The target is Immunity protein 7.

Target sequence: MKITAQAAGGLADEDYQVLEAGFSERPDGSGLAVIFQRDLLAEDPWNGDRRTDDYFSNSYCITLGSGETVYGGLEQITFSGNQGTFNFSDIIASTLGTERQLIVDFQVPGHDLRLFQETLKRIVTWGVPSQVPELYGFR

Starting binder: SKEELEELVREELRKYGIDDVDVQVRDMDSPAPLNIIIRVGRLTAPVYVFPGMSLEEVLENVREEARRIVAELARR

All structures and binding changes described here come from computational prediction, not measurement.

## Step 1: R42K/E64D

The R42K/E64D mutant is classified as affinity-neutral in the prediction. In a binder loop, Lys42 trades arginine's hydrogen bond with target Asn58 for a salt bridge with target Glu43. On the second helix, the shorter Asp64 withdraws from the like-charged target Glu68. Neither replacement is kept.

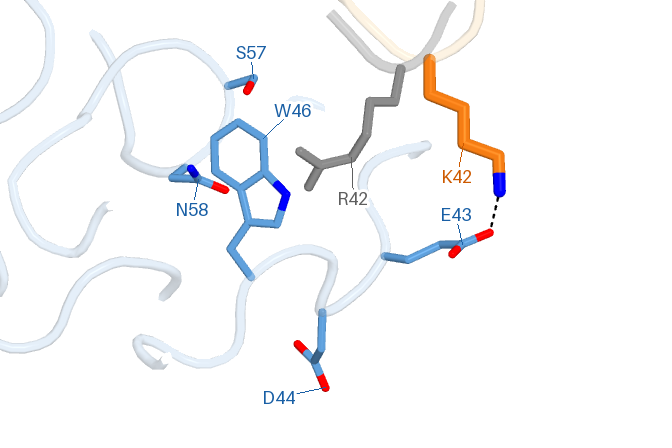
R42K near target Glu43 and Asn58, with the old side chain gray, the new one orange and target residues blue. These views use one predicted model apiece and draw its polar contacts as dashes; the text goes by what most predictions agree on, which may be fewer bonds.

## Step 2: R75N

Against the target, the R75N variant is predicted to perform on par with the running best. Binder Arg75, at the helix's end, forms a salt bridge with target Asp54, whereas Asn75 makes no lasting contact. This pairing appears dispensable, and arginine stays.

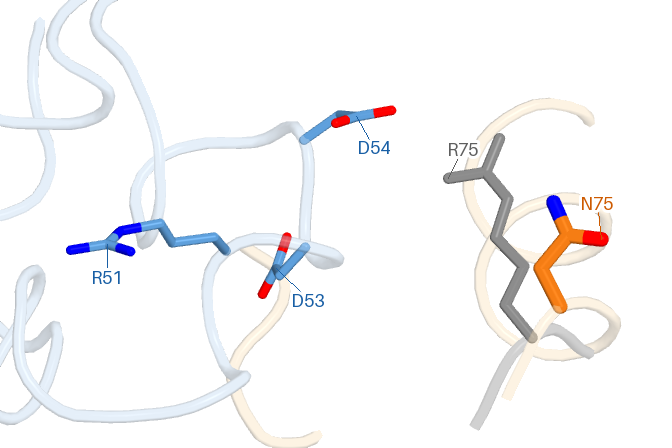
R75N near target Arg51, Asp53 and Asp54.

## Step 3: I37L

The predicted affinity class for I37L is improved. On the binder's second strand, isoleucine rests against target Tyr16, while leucine also reaches target Val18. Branching farther from the backbone may suit this hydrophobic patch, although neighboring contacts shift too. Leu37 joins the running best.

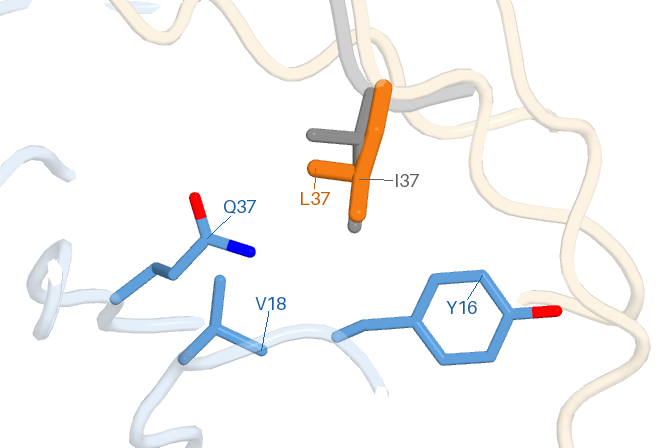
I37L near target Tyr16 and Val18.

## Step 4: R42F/Y48A

The R42F/Y48A variant's engagement with the target is expected to fade. Binder Phe42 loses the salt bridge that Arg42 now makes with target Glu43. On the third strand, Tyr48 hydrogen-bonds to target Glu20 and Gln37 and lies against target Ile35 and Thr63; alanine touches only Thr63. Losing the ring plausibly matters, but its effect is not isolated. Both replacements are dropped.

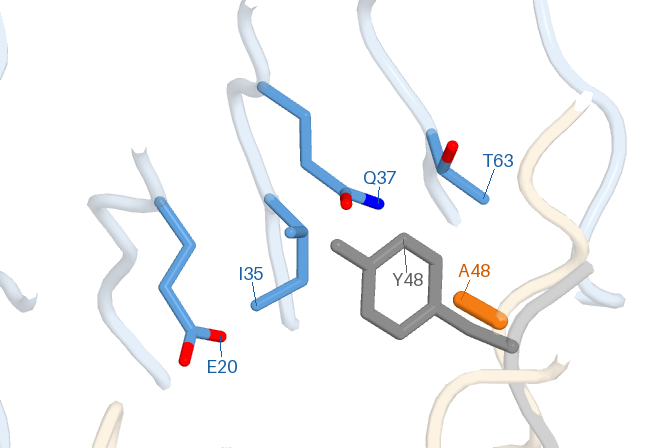
Y48A near target Glu20, Ile35, Gln37 and Thr63.

## Step 5: N35R

With N35R, the binder's predicted affinity rises. Asn35, on its second strand, only grazes target Glu20 and Gln37. Arginine forms salt bridges with target Asp13 and Glu20, while binder Arg26 gives up its own bridge to Glu20. A long, positive side chain seems well matched to this acidic patch, and Arg35 is carried forward.

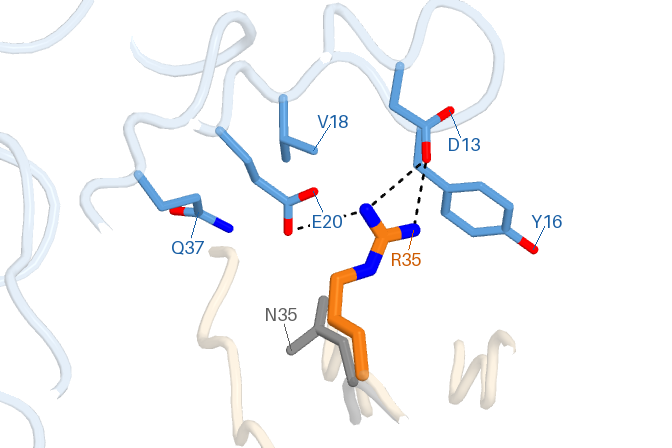
N35R near target Asp13, Glu20 and Gln37.

## Step 6: R39F/Y48D

Compared with the running best, R39F/Y48D produces much looser predicted binding. The replacements remove binder Arg39, which bonds to the target's Tyr16 backbone and Asp39, and put a negative charge where Tyr48 met target Glu20. Repulsion is plausible, but the variant has no reliable modelled placement from which to read contacts. It is set aside.

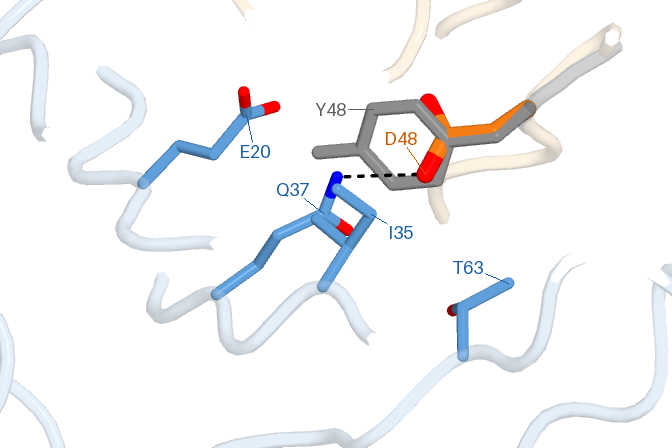
Y48D near target Glu20, Ile35 and Thr63.

## Step 7: R35N/L43I

The R35N/L43I mutant is predicted to be strongly affinity-reducing. Binder Asn35 hydrogen-bonds to target Gln37 but forfeits the bridges to target Asp13 and Glu20. On the third strand, Ile43 touches target Phe56 as leucine does. The reversal agrees with step 5, though Ile43 may share responsibility. Neither is kept.

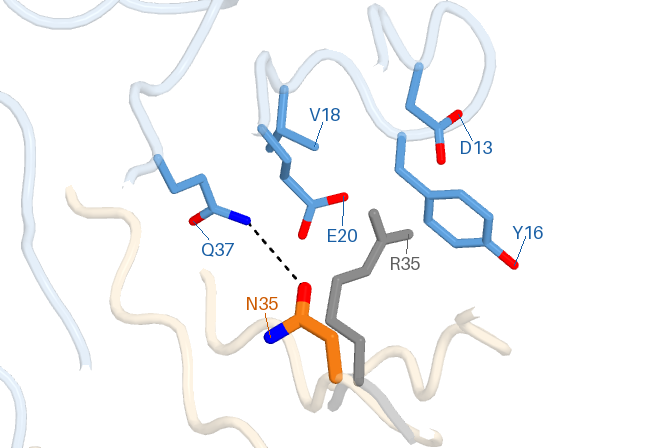
R35N near target Asp13, Glu20 and Gln37.

## Step 8: R35F

The R35F variant is predicted to perform far worse than the running best. Binder Phe35 leans on target Tyr16 instead of pairing with the acidic residues, and binder Leu37 loses target Val18. A bulky, uncharged ring may both sacrifice attraction and disturb nearby packing. Arg35 stays.

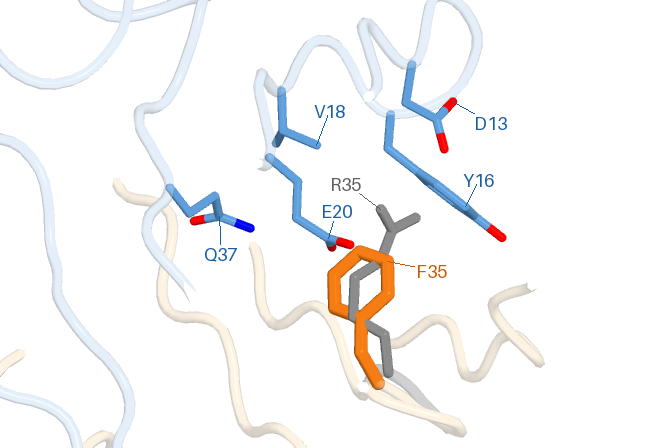
R35F near target Asp13, Tyr16, Val18 and Glu20.

## Step 9: Q24F/R35G

For Q24F/R35G, the predicted affinity class is unaltered. On the binder's first strand, Phe24 lies against target Tyr16, as glutamine does. Gly35 makes no stable contact, but binder Arg26 regains its bridge to target Glu20. That bridge or the new ring may compensate, though the bridge also returns in step 7 without a rescue. Arg35 is evidently not indispensable in every setting. The running best is unchanged.

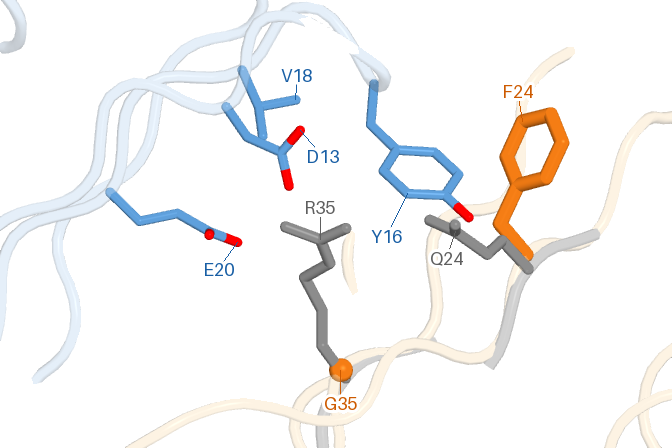
Q24F/R35G near target Asp13, Tyr16 and Glu20.

## Step 10: R39Q/R75K

The R39Q/R75K variant's engagement is expected to remain steady. On the binder's second strand, Gln39 preserves the hydrogen bond to the target's Tyr16 backbone while losing contact with target Asp39 and Leu41. Binder Lys75 lets go of target Asp54. These salt bridges appear optional, but the pair is not adopted.

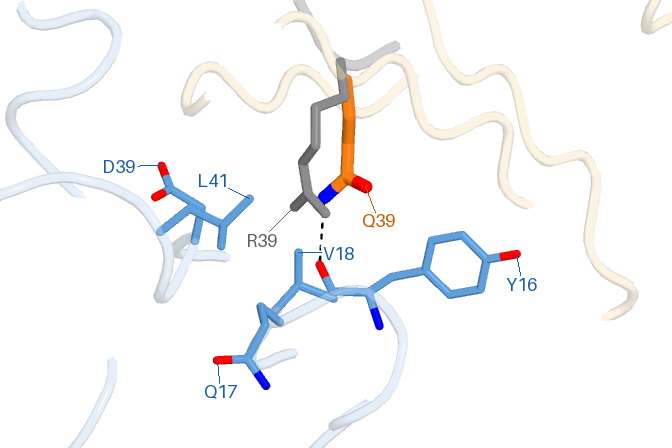
R39Q near target Tyr16, Asp39 and Leu41.

## Step 11: R39P

With R39P, predicted affinity falls sharply. Binder Pro39 touches target Tyr16 but cannot donate a hydrogen bond to its backbone, and binder Thr44 loses target Asp39. Since the glutamine variant tolerates losing the charge, the likelier causes are the missing hydrogen bond or proline's distortion of the strand. Arg39 stays.

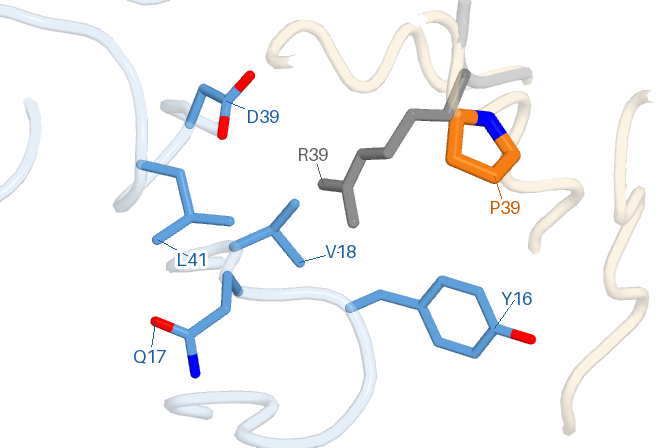
R39P near target Tyr16, Asp39 and Leu41.

## Step 12: Q24P

Relative to the running best, Q24P produces looser predicted binding. Binder Pro24 still touches target Tyr16, and binder Arg35 merely loses some packing against target Glu20, so contacts explain little. Proline may again suit a strand poorly, and it is discarded.

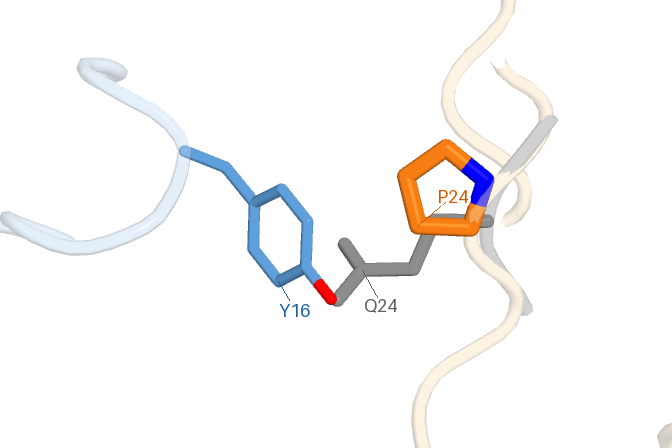
Q24P near target Tyr16.

## Step 13: P31D

The P31D mutant is computed to be affinity-neutral. In a binder loop, Pro31 rests on target Phe23, Ala33 and Ile35, whereas aspartate makes no persistent contact. Binder Pro33 now reaches target Ile35, perhaps offsetting the loss. Pro31 is retained.

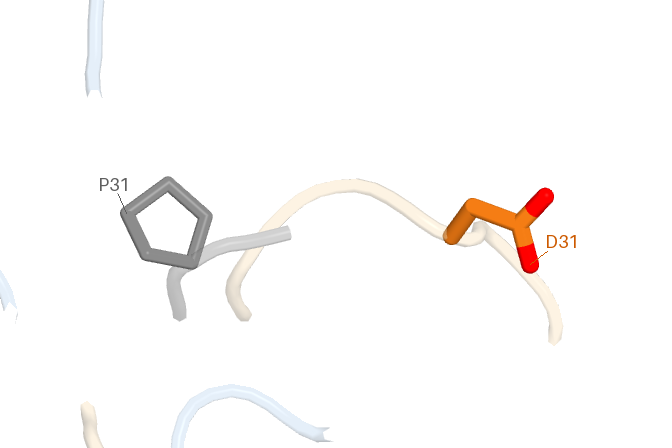
P31D, with the old binder laid onto the new pose and no target residue close enough to draw.

## Step 14: E65Y/R68Y

The E65Y/R68Y variant is predicted to perform far worse than the running best. On the binder's second helix, Glu65 hydrogen-bonds to target Tyr71, while Arg68 lies against target Phe56 and Tyr71 and bonds to the target's Thr69 backbone. The rings might crowd this aromatic surface, but the modelled placement is too uncertain to tell. Both are dropped.

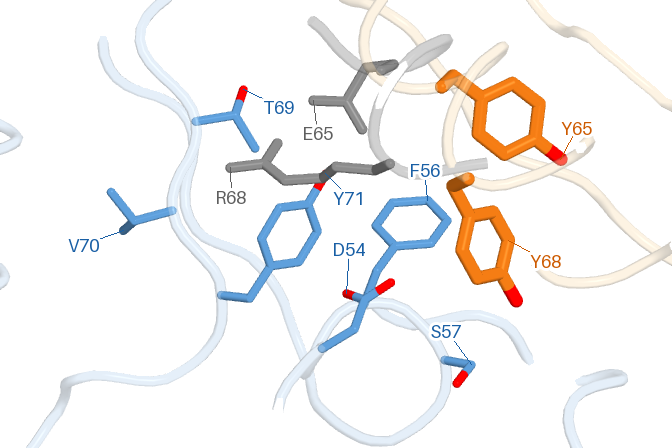
E65Y/R68Y near target Phe56, Thr69 and Tyr71.

## Step 15: R68V

The predicted affinity class for R68V is compromised. Binder Val68 keeps contact with target Phe56 but loses target Tyr71 and the bond to the Thr69 backbone. This suggests that arginine's reach and hydrogen-bonding tip are useful here, and it stays.

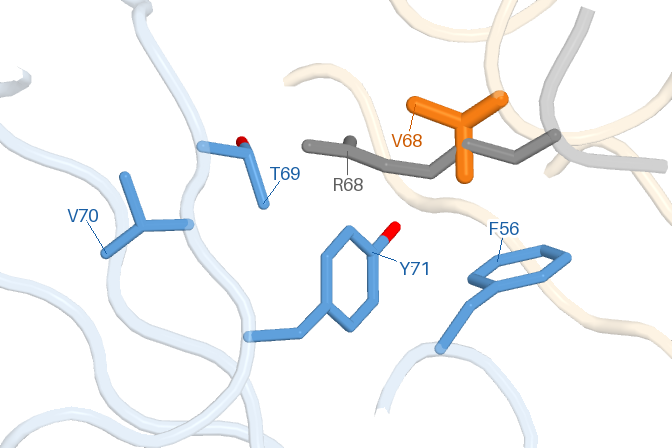
R68V near target Phe56, Thr69 and Tyr71.

## Step 16: P33I/E64R

The P33I/E64R variant's engagement is expected to intensify. On the binder's second strand, Ile33 packs against target Ile35, where proline has no consistent contact. Binder Arg64 rests against target Glu68, replacing a like-charge encounter, although no salt bridge appears. Hydrophobic packing and better charge matching could each help. Both replacements join the running best.

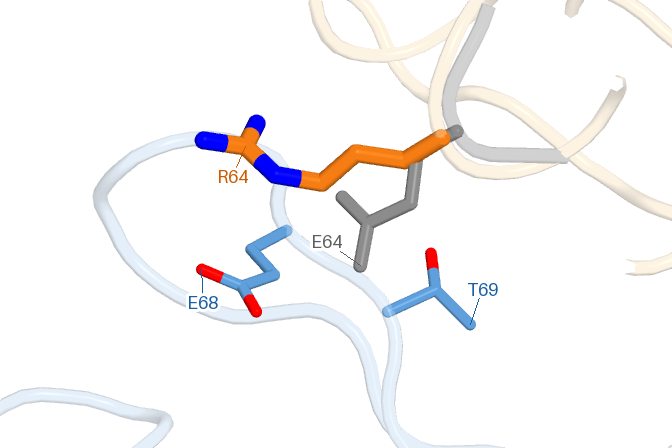
E64R near target Glu68 and Thr69.

## Step 17: Q24K/E65Q

With Q24K/E65Q, predicted affinity rises. Binder Lys24 still lies against target Tyr16, and Gln65 preserves the hydrogen bond to target Tyr71. Nearby, binder Asp22 gains a hydrogen bond to target Tyr16 and Arg26 a bridge to target Asp15, while Leu37 loses target Val18. Both replacements make the binder more positive, which may suit this acidic target, but their effects cannot be separated. Both are carried forward.

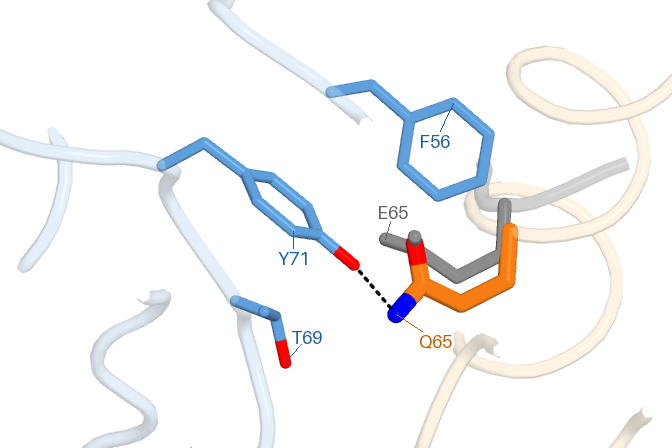
E65Q near target Phe56, Thr69 and Tyr71.

## Step 18: M28V/R35I

Compared with the running best, M28V/R35I produces looser predicted binding. On the binder's first strand, Met28 covers target Leu11, Glu20 and Ala21, while Arg35 bridges to target Asp13 and Glu20. The shorter valine and isoleucine only brush Glu20, so lost packing and lost charge may both contribute. Neither is kept.

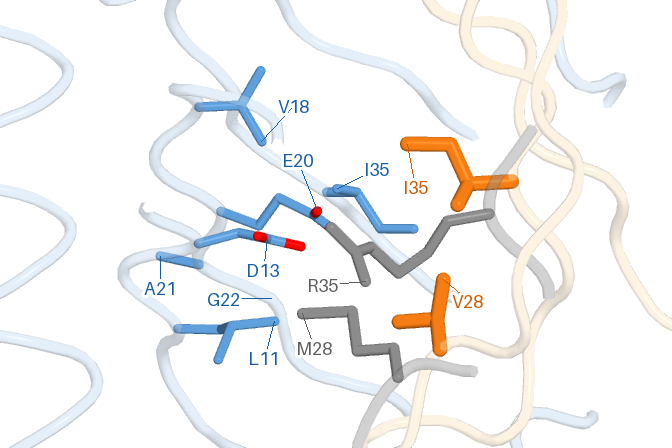
M28V/R35I near target Leu11, Asp13, Glu20 and Ala21.

## What the predictions favor

The overall best carries Q24K/P33I/N35R/I37L/E64R/E65Q. It has a confidently modelled interface and is predicted to bind far better than the starting design.

Final binder: SKEELEELVREELRKYGIDDVDVKVRDMDSPAILRILIRVGRLTAPVYVFPGMSLEEVLENVRRQARRIVAELARR

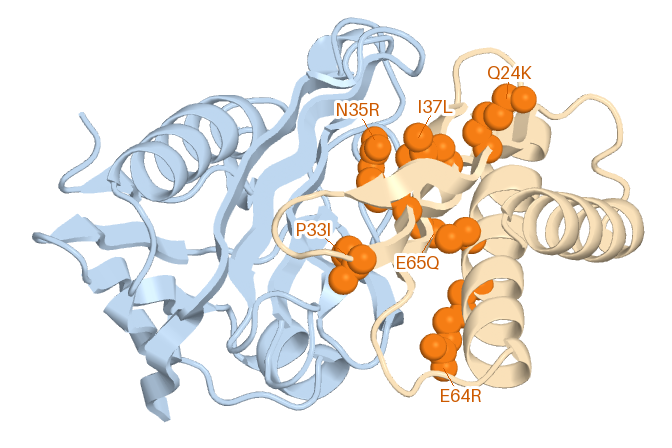
The final complex, with the target pale blue, the binder pale orange and side chains that differ from the start as orange spheres.

Along the binder's strands, the predictions favor arginine at 35 facing target Asp13 and Glu20, leucine at 37 beside target Tyr16, and a hydrogen-bond donor at 39, arginine or glutamine, for that tyrosine's backbone. Evidence from paired replacements also supports keeping Met28 over target Leu11, and Tyr48 against target Glu20, Ile35 and Thr63, with Ile33 adding hydrophobic contact. Binder Pro46 and Phe50 contribute further packing but are untested.

On the helix, the predictions favor Arg68, which reaches across target Phe56 and Tyr71. More positive charge at binder positions 24, 64 and 65 also accompanies gains, though always in pairs of replacements. Individual salt bridges from positions 39 and 75 seem expendable.

The changes to avoid are proline at binder strand positions 24 and 39, phenylalanine at 35 and valine at 68. Judging from combined replacements, alanine or aspartate at 48 and tyrosines at both 65 and 68 are also disfavored.